The target is a CMP/dCMP-type deaminase domain-containing protein.

Target sequence: MNIKPTARQLRYYEKAKLTSKESNHEKPMGCVIVCGNFIVSRGFNKTKSHTIQHRNDRKSNYYAPNACMHAEVDALIKSGRFDLTGCEIFLYRQDKHGNIANSRPCISCMPALESAGIKHVFYTTKEGFAYERIS

Starting minibinder: MSEEDRKGLRRILKSLREIKKFARKLLKKVKKDPKSITKKDIRKFRRKGRRLFRLLRRYKEIGNYSNEEVAKEFLDVMGILHDIRKAINQ

The two are predicted to dock like this:
Amino acid sequence: MNIKPTARQLRYYEKAKLTSKESNHEKPMGCVIVCGNFIVSRGFNKTKSHTIQHRNDRKSNYYAPNACMHAEVDALIKSGRFDLTGCEIFLYRQDKHGNIANSRPCISCMPALESAGIKHVFYTTKEGFAYERIS
Amino acid sequence: MSEEDRKGLRRILKSLREIKKFARKLLKKVKKDPKSITKKDIRKFRRKGRRLFRLLRRYKEIGNYSNEEVAKEFLDVMGILHDIRKAINQ
């Protein structure tokens, strides 16, 4: 859902944008995980180094094959905790011209955010800023 | 992949798999009795978690925490913990 972000939300979008500039990926994306008024981690997408083999393993219910090296997952691992209940995530992507672009978490990343306890997802679209509540 | 990278990856995955195994045991306990989690269970889990996060910081610069298998195991643990929290709060 498209939104007009508050001043606080704009500051975190800007931090996510700055984080995306650390990516050397062809489609740079960045995010920040915010708990209260503190950024607990920053993540950016990275070039894939290996293809994950498909595994028929019931223990993999929480992770879809081929859904790694994303900015969201990078931030989750870097957070230093398994439980991010009450936290928010802000995502920002730029296209090849430096213009705002779609950063909505993919179908494999949304369940990962939900499992962490993150319910508030702030992302970008070509039209501006958007918000989505998980579950 | 260098030998140092391989050692770091093995250590991280071993730690994650130990945490996952322990988390599964806790989930089984909570499903039988939501009040079964003890202070000792919590302390043990926290100790295992601290060990993991020390390893992730140590090997950050060589990218071991960005490995797809590490990500899979990490997200599995997060999912199991989510299920534990749901079972306790039902």
């Amino acid at each position: 859902m498209n939104i007009k972000p508050t001043a606080r939300q704009l500051r975190y979008y800007e931090k996510a944008k700055l984080t995306s500039k650390e990516s050397n990926h062809e489609k740079p994306m960045g995010c920040v995980i915010v708990c209260g008024n503190f950024i607990v981690s920053r993540g950016f997408n990275k070039t894939k180094s290996h293809t994950i083999q498909h595994r028929n393993d019931r223990k993999s219910n929480y992770y879809a094959p081929n859904a790694c090296m994303h900015a969201e997952v990078d931030a989750l691992i870097k957070s230093g905790r398994f439980d991010l209940t009450g936290c928010e995530i802000f995502l920002y992507r730029q296209d090849k011209h430096g213009n705002i672009a779609n950063s909505r978490p993919c179908i494999s990343c949304m369940p990962a955010l939900e499992s962490a306890g993150i319910k508030h997802v702030f992302y970008t679209t070509k039209e501006g800023f958007a918000y989505e509540r998980i579950s | 992949m260098s030998e140092e990278d391989r050692k770091g990856l093995r250590r991280i995955l071993k730690s994650l798999r130990e945490i996952k195994k322990f988390a599964r045991k806790l989930l089984k306990k909570v499903k039988k009795d939501p009040k079964s989690i003890t202070k000792k269970d919590i302390r043990k889990f926290r100790r295992k978690g601290r060990r993991l996060f020390r390893l992730l910081r140590r090997y950050k610069e060589i990218g071991n925490y960005s490995n797809e298998e590490v990500a899979k195991e990490f997200l599995d643990v997060m999912g199991i913990l989510h299920d534990i929290r749901k079972a306790i709060n039902q």

All structures here are computed, and every binding outcome is a prediction drawn from them rather than a measurement.

Q: Would swapping the binder's phenylalanine 53 to isoleucine give weaker predicted binding than the starting design?

A: Yes, weaker. On binder helix 2, Phe53 lies against a target loop made of Gly80, Arg81 and Phe82. Isoleucine only grazes Gly80, probably because it lacks the ring's reach. New contacts elsewhere, with the target's Lys46 and Tyr63, do not compensate, so the start remains the working design.

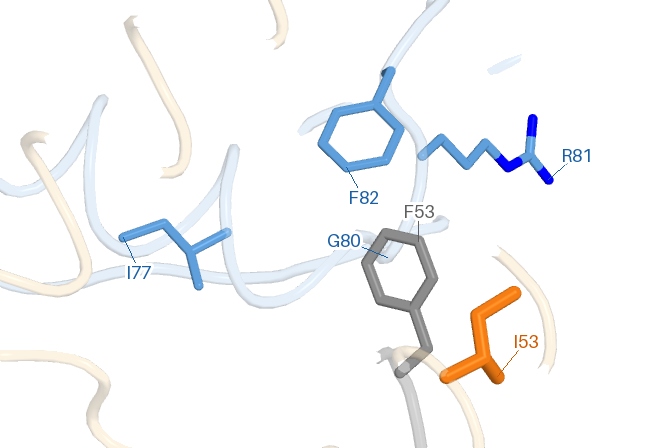
Phenylalanine 53 to isoleucine, with the old side chain gray, the new one orange and the target's Ile77, Gly80, Arg81 and Phe82 blue. Only one of the repeated predictions is pictured each time, with dashes for its possible hydrogen bonds; only those that persist from model to model count as bonds in the text.

Q: Does swapping lysine 20 to leucine, methionine 78 to histidine and aspartate 83 to alanine raise predicted binding?

A: It doesn't; it lowers it sharply, and the mutant cannot be placed reliably on the target. Lys20, on helix 1, has no lasting contact to lose. On helix 4, Met78 had rested on the target's Phe82 and Ala116, and Asp83 had hydrogen-bonded to its Tyr62. Disturbing either could be costly, but their effects cannot be separated.

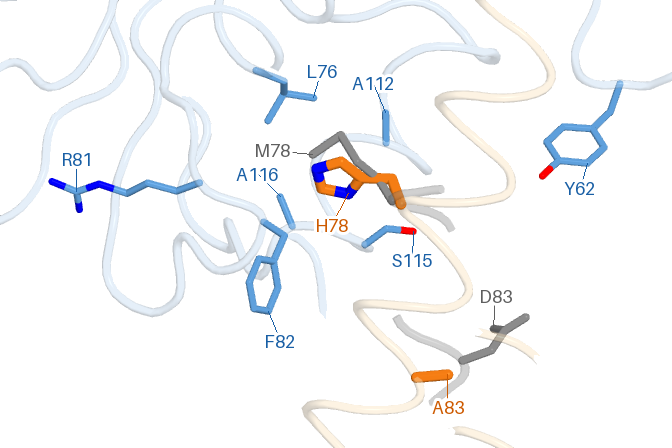
Methionine 78 to histidine and aspartate 83 to alanine, with target Tyr62, Phe82 and Ala116.

Q: If helix 4 took alanine 71 to valine, phenylalanine 74 to methionine and glycine 79 to methionine, would the modelled complex be more or less stable?

A: Less stable. Val71 settles against the target's Ile77 and Met79 against its Ser115, where the smaller residues hardly touched. However, Met74 keeps only Ile77 and Phe82 from the ring's hydrophobic patch, letting go of Leu76, and binder Leu56 loses Ile77. Poorer filling of this patch may outweigh the gains, though no swap is tested alone.

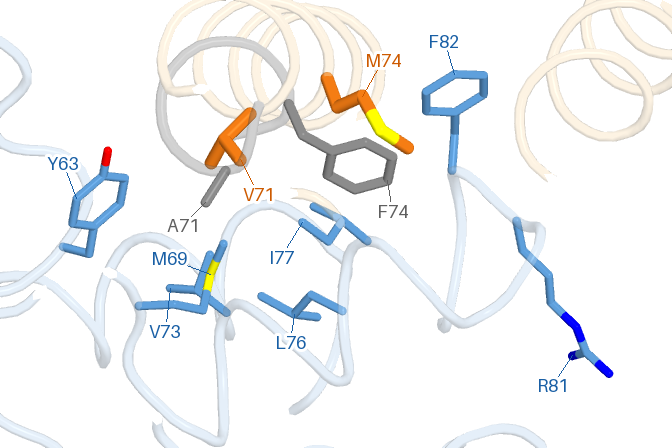
Phenylalanine 74 to methionine and alanine 71 to valine, with target Leu76, Ile77 and Phe82.

Q: Would the glycine 49 to serine mutant be expected to bind less well than the working design?

A: No, it is predicted to bind better, and it becomes the working design. Gly49, on helix 2, has no consistent target contact, while serine just brushes the target's Phe82. So light a touch explains little. Serine may also steady the helix, since glycine's flexibility disfavors helices.

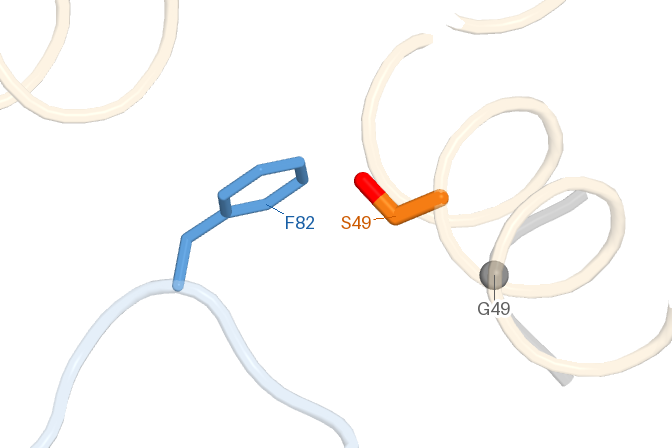
Glycine 49 to serine, beside target Phe82.

Q: Is phenylalanine 53 to glutamine predicted to strengthen binding?

A: No, to weaken it. Glutamine hydrogen-bonds to the backbone of the target's Gly80 but gives up the ring's packing along the loop. The binder shifts, and its Ser66 loses a hydrogen bond to the target's Lys46. A polar link seems a poor substitute for broad surface contact here.

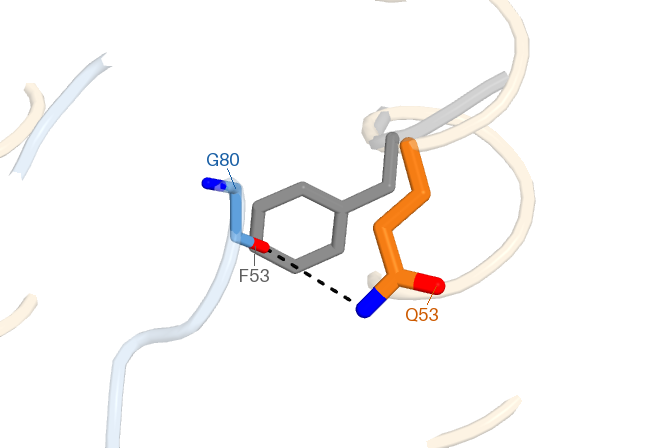
Phenylalanine 53 to glutamine, near target Gly80, with the old binder laid onto the new pose.

Q: With glutamate 68 swapped to lysine, would the computed complex gain or lose stability?

A: It would be about equally stable, and the swap is not kept. Glu68, on helix 4, leans on the target's Ile52, while lysine only skims Ile52 and Asn66. The bond from binder Ser66 to target Lys46 also goes. Charge at position 68 appears to matter little in this design.

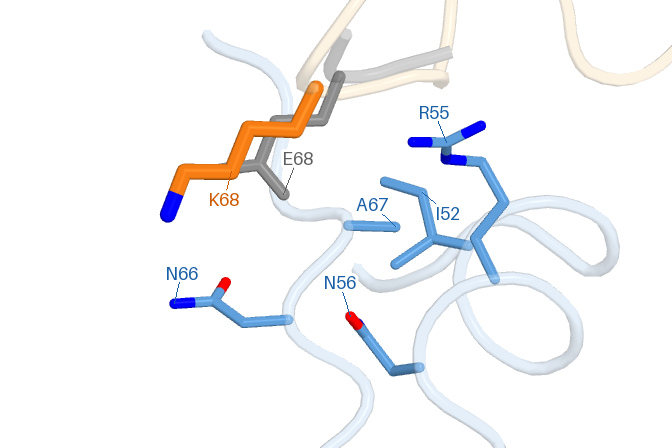
Glutamate 68 to lysine, with target Ile52 and Asn66.

Q: Would leucine 75 to glutamate leave predicted binding weaker than the working design's?

A: Yes, far weaker, with no dependable bound arrangement. Leu75, on helix 4, presses against Val73 in a target helix. Glutamate would put a charge against that hydrophobic side chain, and the cost of stripping away its water probably explains the drop.

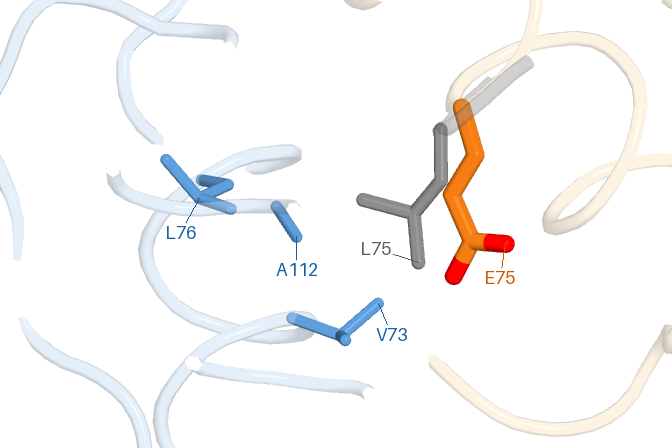
Leucine 75 to glutamate, with target Val73, Leu76 and Ala112.

Q: Does leucine 9 to valine improve computed binding?

A: It doesn't; binding is flat, and Leu9 stays. Neither side chain at this helix 1 position holds a contact with the target. The binder moves and again loses the bond between its Ser66 and the target's Lys46, which suggests that this bond is dispensable.

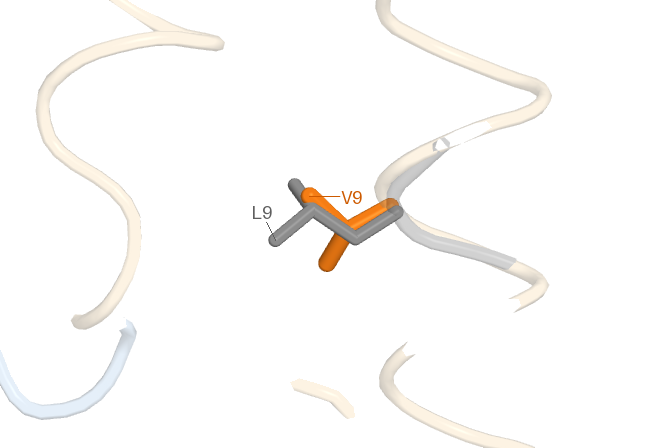
Leucine 9 to valine, with the old binder laid onto the new pose and no target residue near enough to draw.

Q: If phenylalanine 53 to histidine went into the binder, would the predicted complex be more or less stable?

A: Less stable. Histidine still meets the target's Gly80 and Phe82 but misses Arg81. Its ring is smaller and more polar, so being aromatic is apparently not enough to cover this loop.

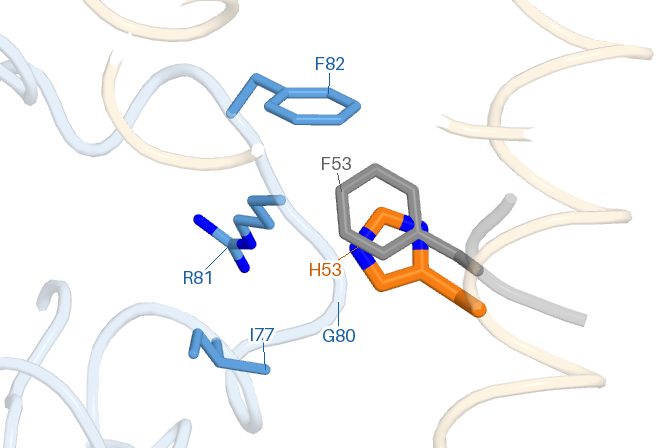
Phenylalanine 53 to histidine, with target Gly80, Arg81 and Phe82.

Q: Would a mutant with tyrosine 65 to arginine, glutamate 68 to aspartate and histidine 82 to glutamine bind less well in the prediction?

A: Yes, less well. Tyr65, on helix 3, lies against the target's Ile77 and Lys78, whereas arginine finds no lasting partner. On helix 4, Asp68 keeps the target's Ile52, but Gln82 only grazes Glu114 and Ser115, where histidine had packed. The binder also shifts. Either lost ring could contribute.

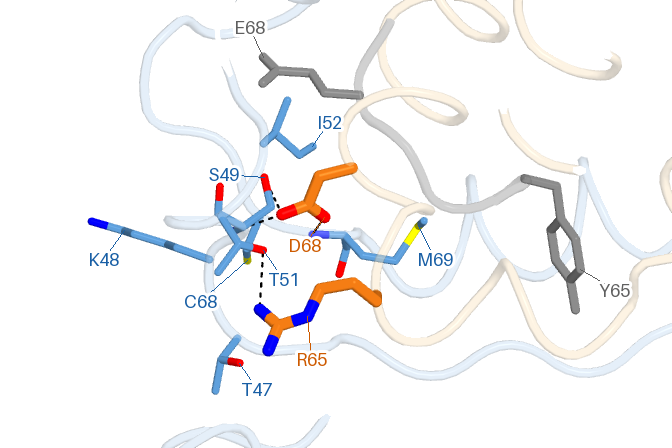
Glutamate 68 to aspartate and tyrosine 65 to arginine, with target Lys48, Ile52 and Met69.

Q: Do phenylalanine 53 to valine, glutamate 69 to aspartate and histidine 82 to arginine together raise predicted binding?

A: They don't; they lower it greatly. In a shifted pose, Asp69 gains hydrogen bonds to the target's Thr51 and the backbone of Ile52 and Gln53, and Arg82 forms a salt bridge with its Glu114. Yet Val53 scarcely reaches the target's Gly80, and binder Leu56 loses Ile77. The earlier single swaps make valine a likely contributor, and the added polar links do not rescue the mutant.

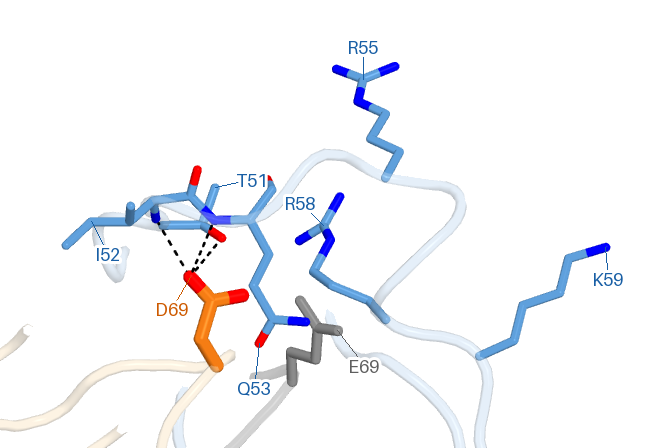
Glutamate 69 to aspartate, with target Thr51, Ile52 and Gln53.

Q: If helix 4 took glycine 79 to histidine, histidine 82 to tyrosine and arginine 85 to lysine, would the modelled complex be more or less stable?

A: More stable, and all three enter the working design. Gly79 hardly touched the target's Ser115, whereas His79 packs against Ser108 and hydrogen-bonds to its backbone. Tyr82 trades Ser115 for Pro111 while keeping Glu114, and Lys85 retains arginine's bond to the Ser115 backbone.

As the binder resettles, its Met78 leaves the target's Leu76 for Ala112 and a bond to Ser115, and its Lys86 forms a salt bridge with Glu114. A closer fit along this target helix plausibly explains the gain, which belongs to the swaps as a group.

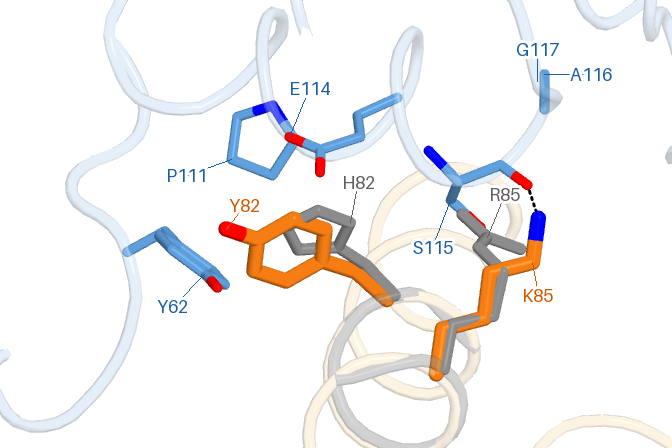
Arginine 85 to lysine and histidine 82 to tyrosine, with target Pro111, Glu114 and Ser115, and the old binder laid onto the new pose.

Q: Would the phenylalanine 53 to tryptophan mutant be expected to bind less well than the working design?

A: No, about as well, so Phe53 stays. Tryptophan preserves the contacts with the target's Gly80, Arg81 and Phe82 and adds Ile77. A large ring spanning the loop seems to be what counts, with no evident reward for extra bulk.

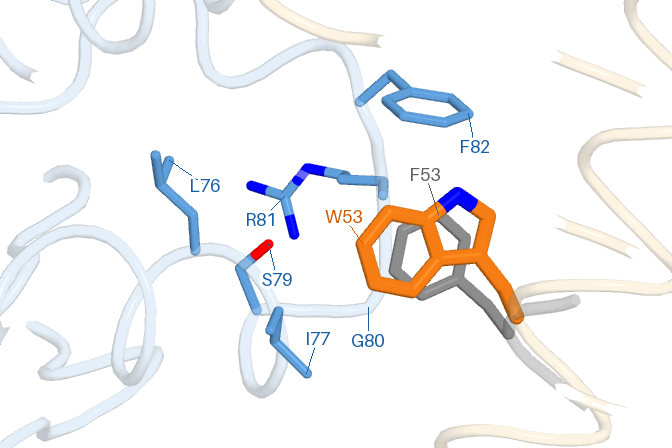
Phenylalanine 53 to tryptophan, with target Ile77, Gly80, Arg81 and Phe82.

Q: Does alanine 71 to methionine raise predicted binding?

A: It does, and the swap joins the working design. Ala71 now touches the target's Met69, while methionine extends to Cys68, Val73 and Asp74. Binder Lys72 and Leu75 also gain contact with Cys68, and His79 adds a hydrogen bond to Ser108. The long, flexible side chain probably fills space that alanine leaves open.

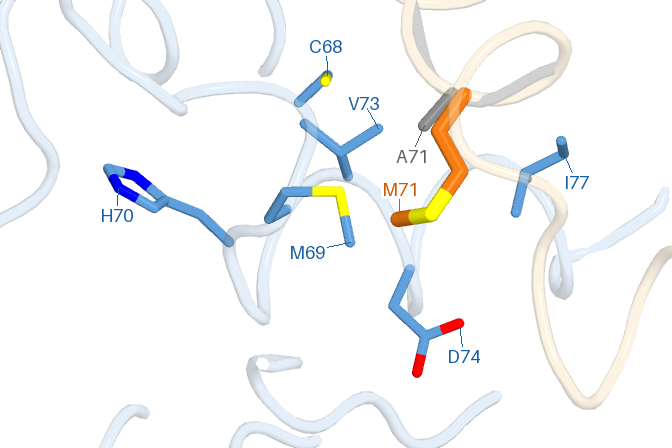
Alanine 71 to methionine, with target Cys68, Met69, Val73 and Asp74.

Q: With aspartate 76 to asparagine, methionine 78 to leucine and lysine 85 to threonine, would the computed complex be more or less stable?

A: Much less stable. Position 76 holds no target contact either way. Leu78 keeps the target's Phe82 and touches Ser115, but loses Ala112, Ala116 and the backbone hydrogen bond to Ser115. Thr85 drops the bond that lysine now makes to the Glu114 backbone. The binder shifts, and its Met71 loses the target's Cys68. Shorter side chains at 78 and 85 may together loosen helix 4.

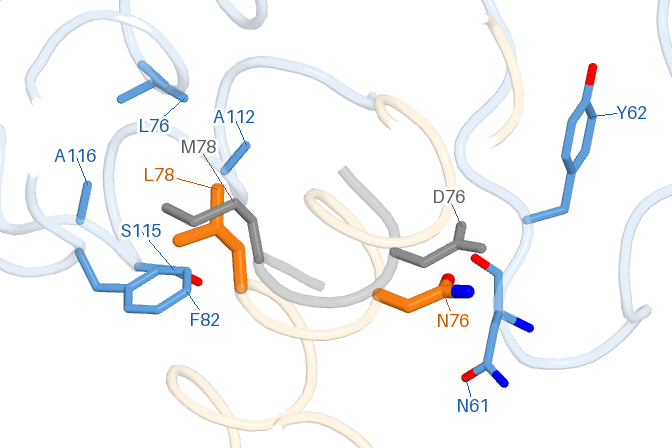
Methionine 78 to leucine and aspartate 76 to asparagine, with target Phe82, Ala112, Ser115 and Ala116.

Q: Would methionine 71 to leucine, aspartate 76 to tyrosine and methionine 78 to tryptophan make the binder bind less well in the prediction?

A: Yes, far less well. Leu71 touches Met69 instead of the target's Cys68, Val73 and Asp74, and Tyr76 finds no steady partner. Trp78 gains Leu76 and Ile77 but loses Ala116, while binder Leu56 and Glu68 lose contacts too. Branching at 71 and bulk at 78 may both fit poorly, though neither is isolated.

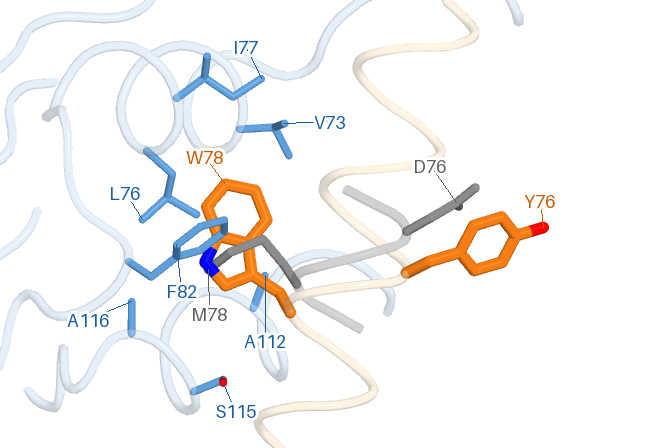
Methionine 78 to tryptophan and aspartate 76 to tyrosine, with target Leu76, Ile77, Phe82 and Ala116.

Q: Is phenylalanine 53 to leucine expected to improve binding?

A: No, it is predicted to weaken it. Leucine holds the target's Gly80 but loses Arg81 and Phe82, and a new contact between binder Met78 and target Ser115 does not make up for that. Hydrophobicity without a broad ring appears insufficient.

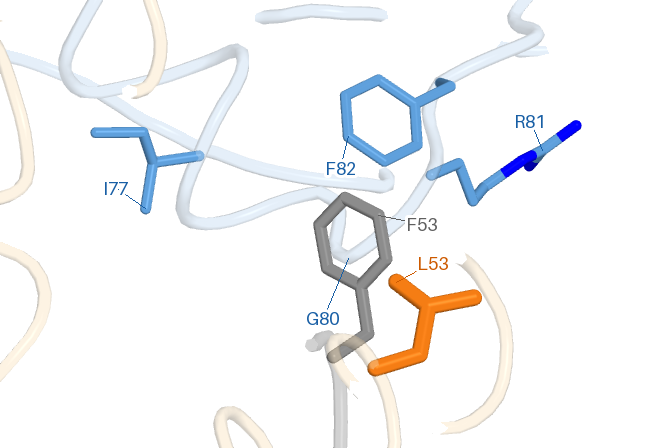
Phenylalanine 53 to leucine, with target Gly80, Arg81 and Phe82.

The best design overall carries glycine 49 to serine, alanine 71 to methionine, glycine 79 to histidine, histidine 82 to tyrosine and arginine 85 to lysine. It is predicted to bind far better than the start, with a confidently modelled interface.

Final sequence: MSEEDRKGLRRILKSLREIKKFARKLLKKVKKDPKSITKKDIRKFRRKSRRLFRLLRRYKEIGNYSNEEVMKEFLDVMHILYDIKKAINQ

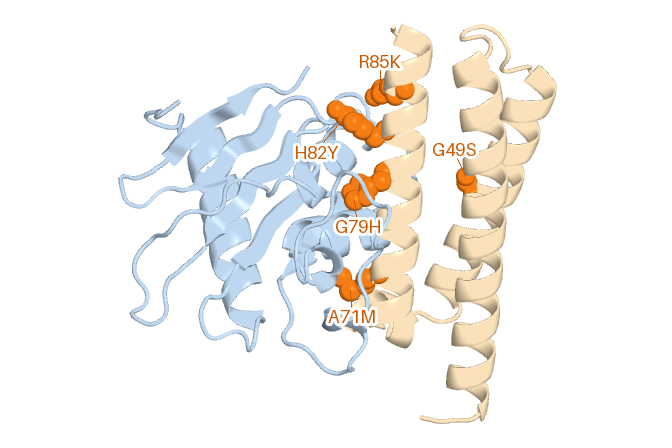
The whole final complex, with the target pale blue, the binder pale orange and side chains that differ from the start as orange spheres.

The predictions favor a largely hydrophobic enclosure around the target's Phe82, formed by binder Ile19, Phe45, Ser49, Leu52, Phe53, Phe74, Val77, Met78 and Leu81. Position 53 needs a large aromatic ring across the neighboring loop, and serine suits 49 better than glycine. Against the target's Cys68 and Val73, they favor methionine at 71 and leucine at 75. Along the target helix from Ser108 to Ala116, they favor His79, Tyr82 and Lys85 as a set, supported by Lys86 pairing with the target's Glu114 and Asp83 bonding to its Tyr62.

They disfavor smaller or more polar residues at 53, a negative charge at 75, and trading packing for extra polar links. Met78 is best left alone, since every mutant replacing it is predicted to bind far worse, though always alongside other swaps.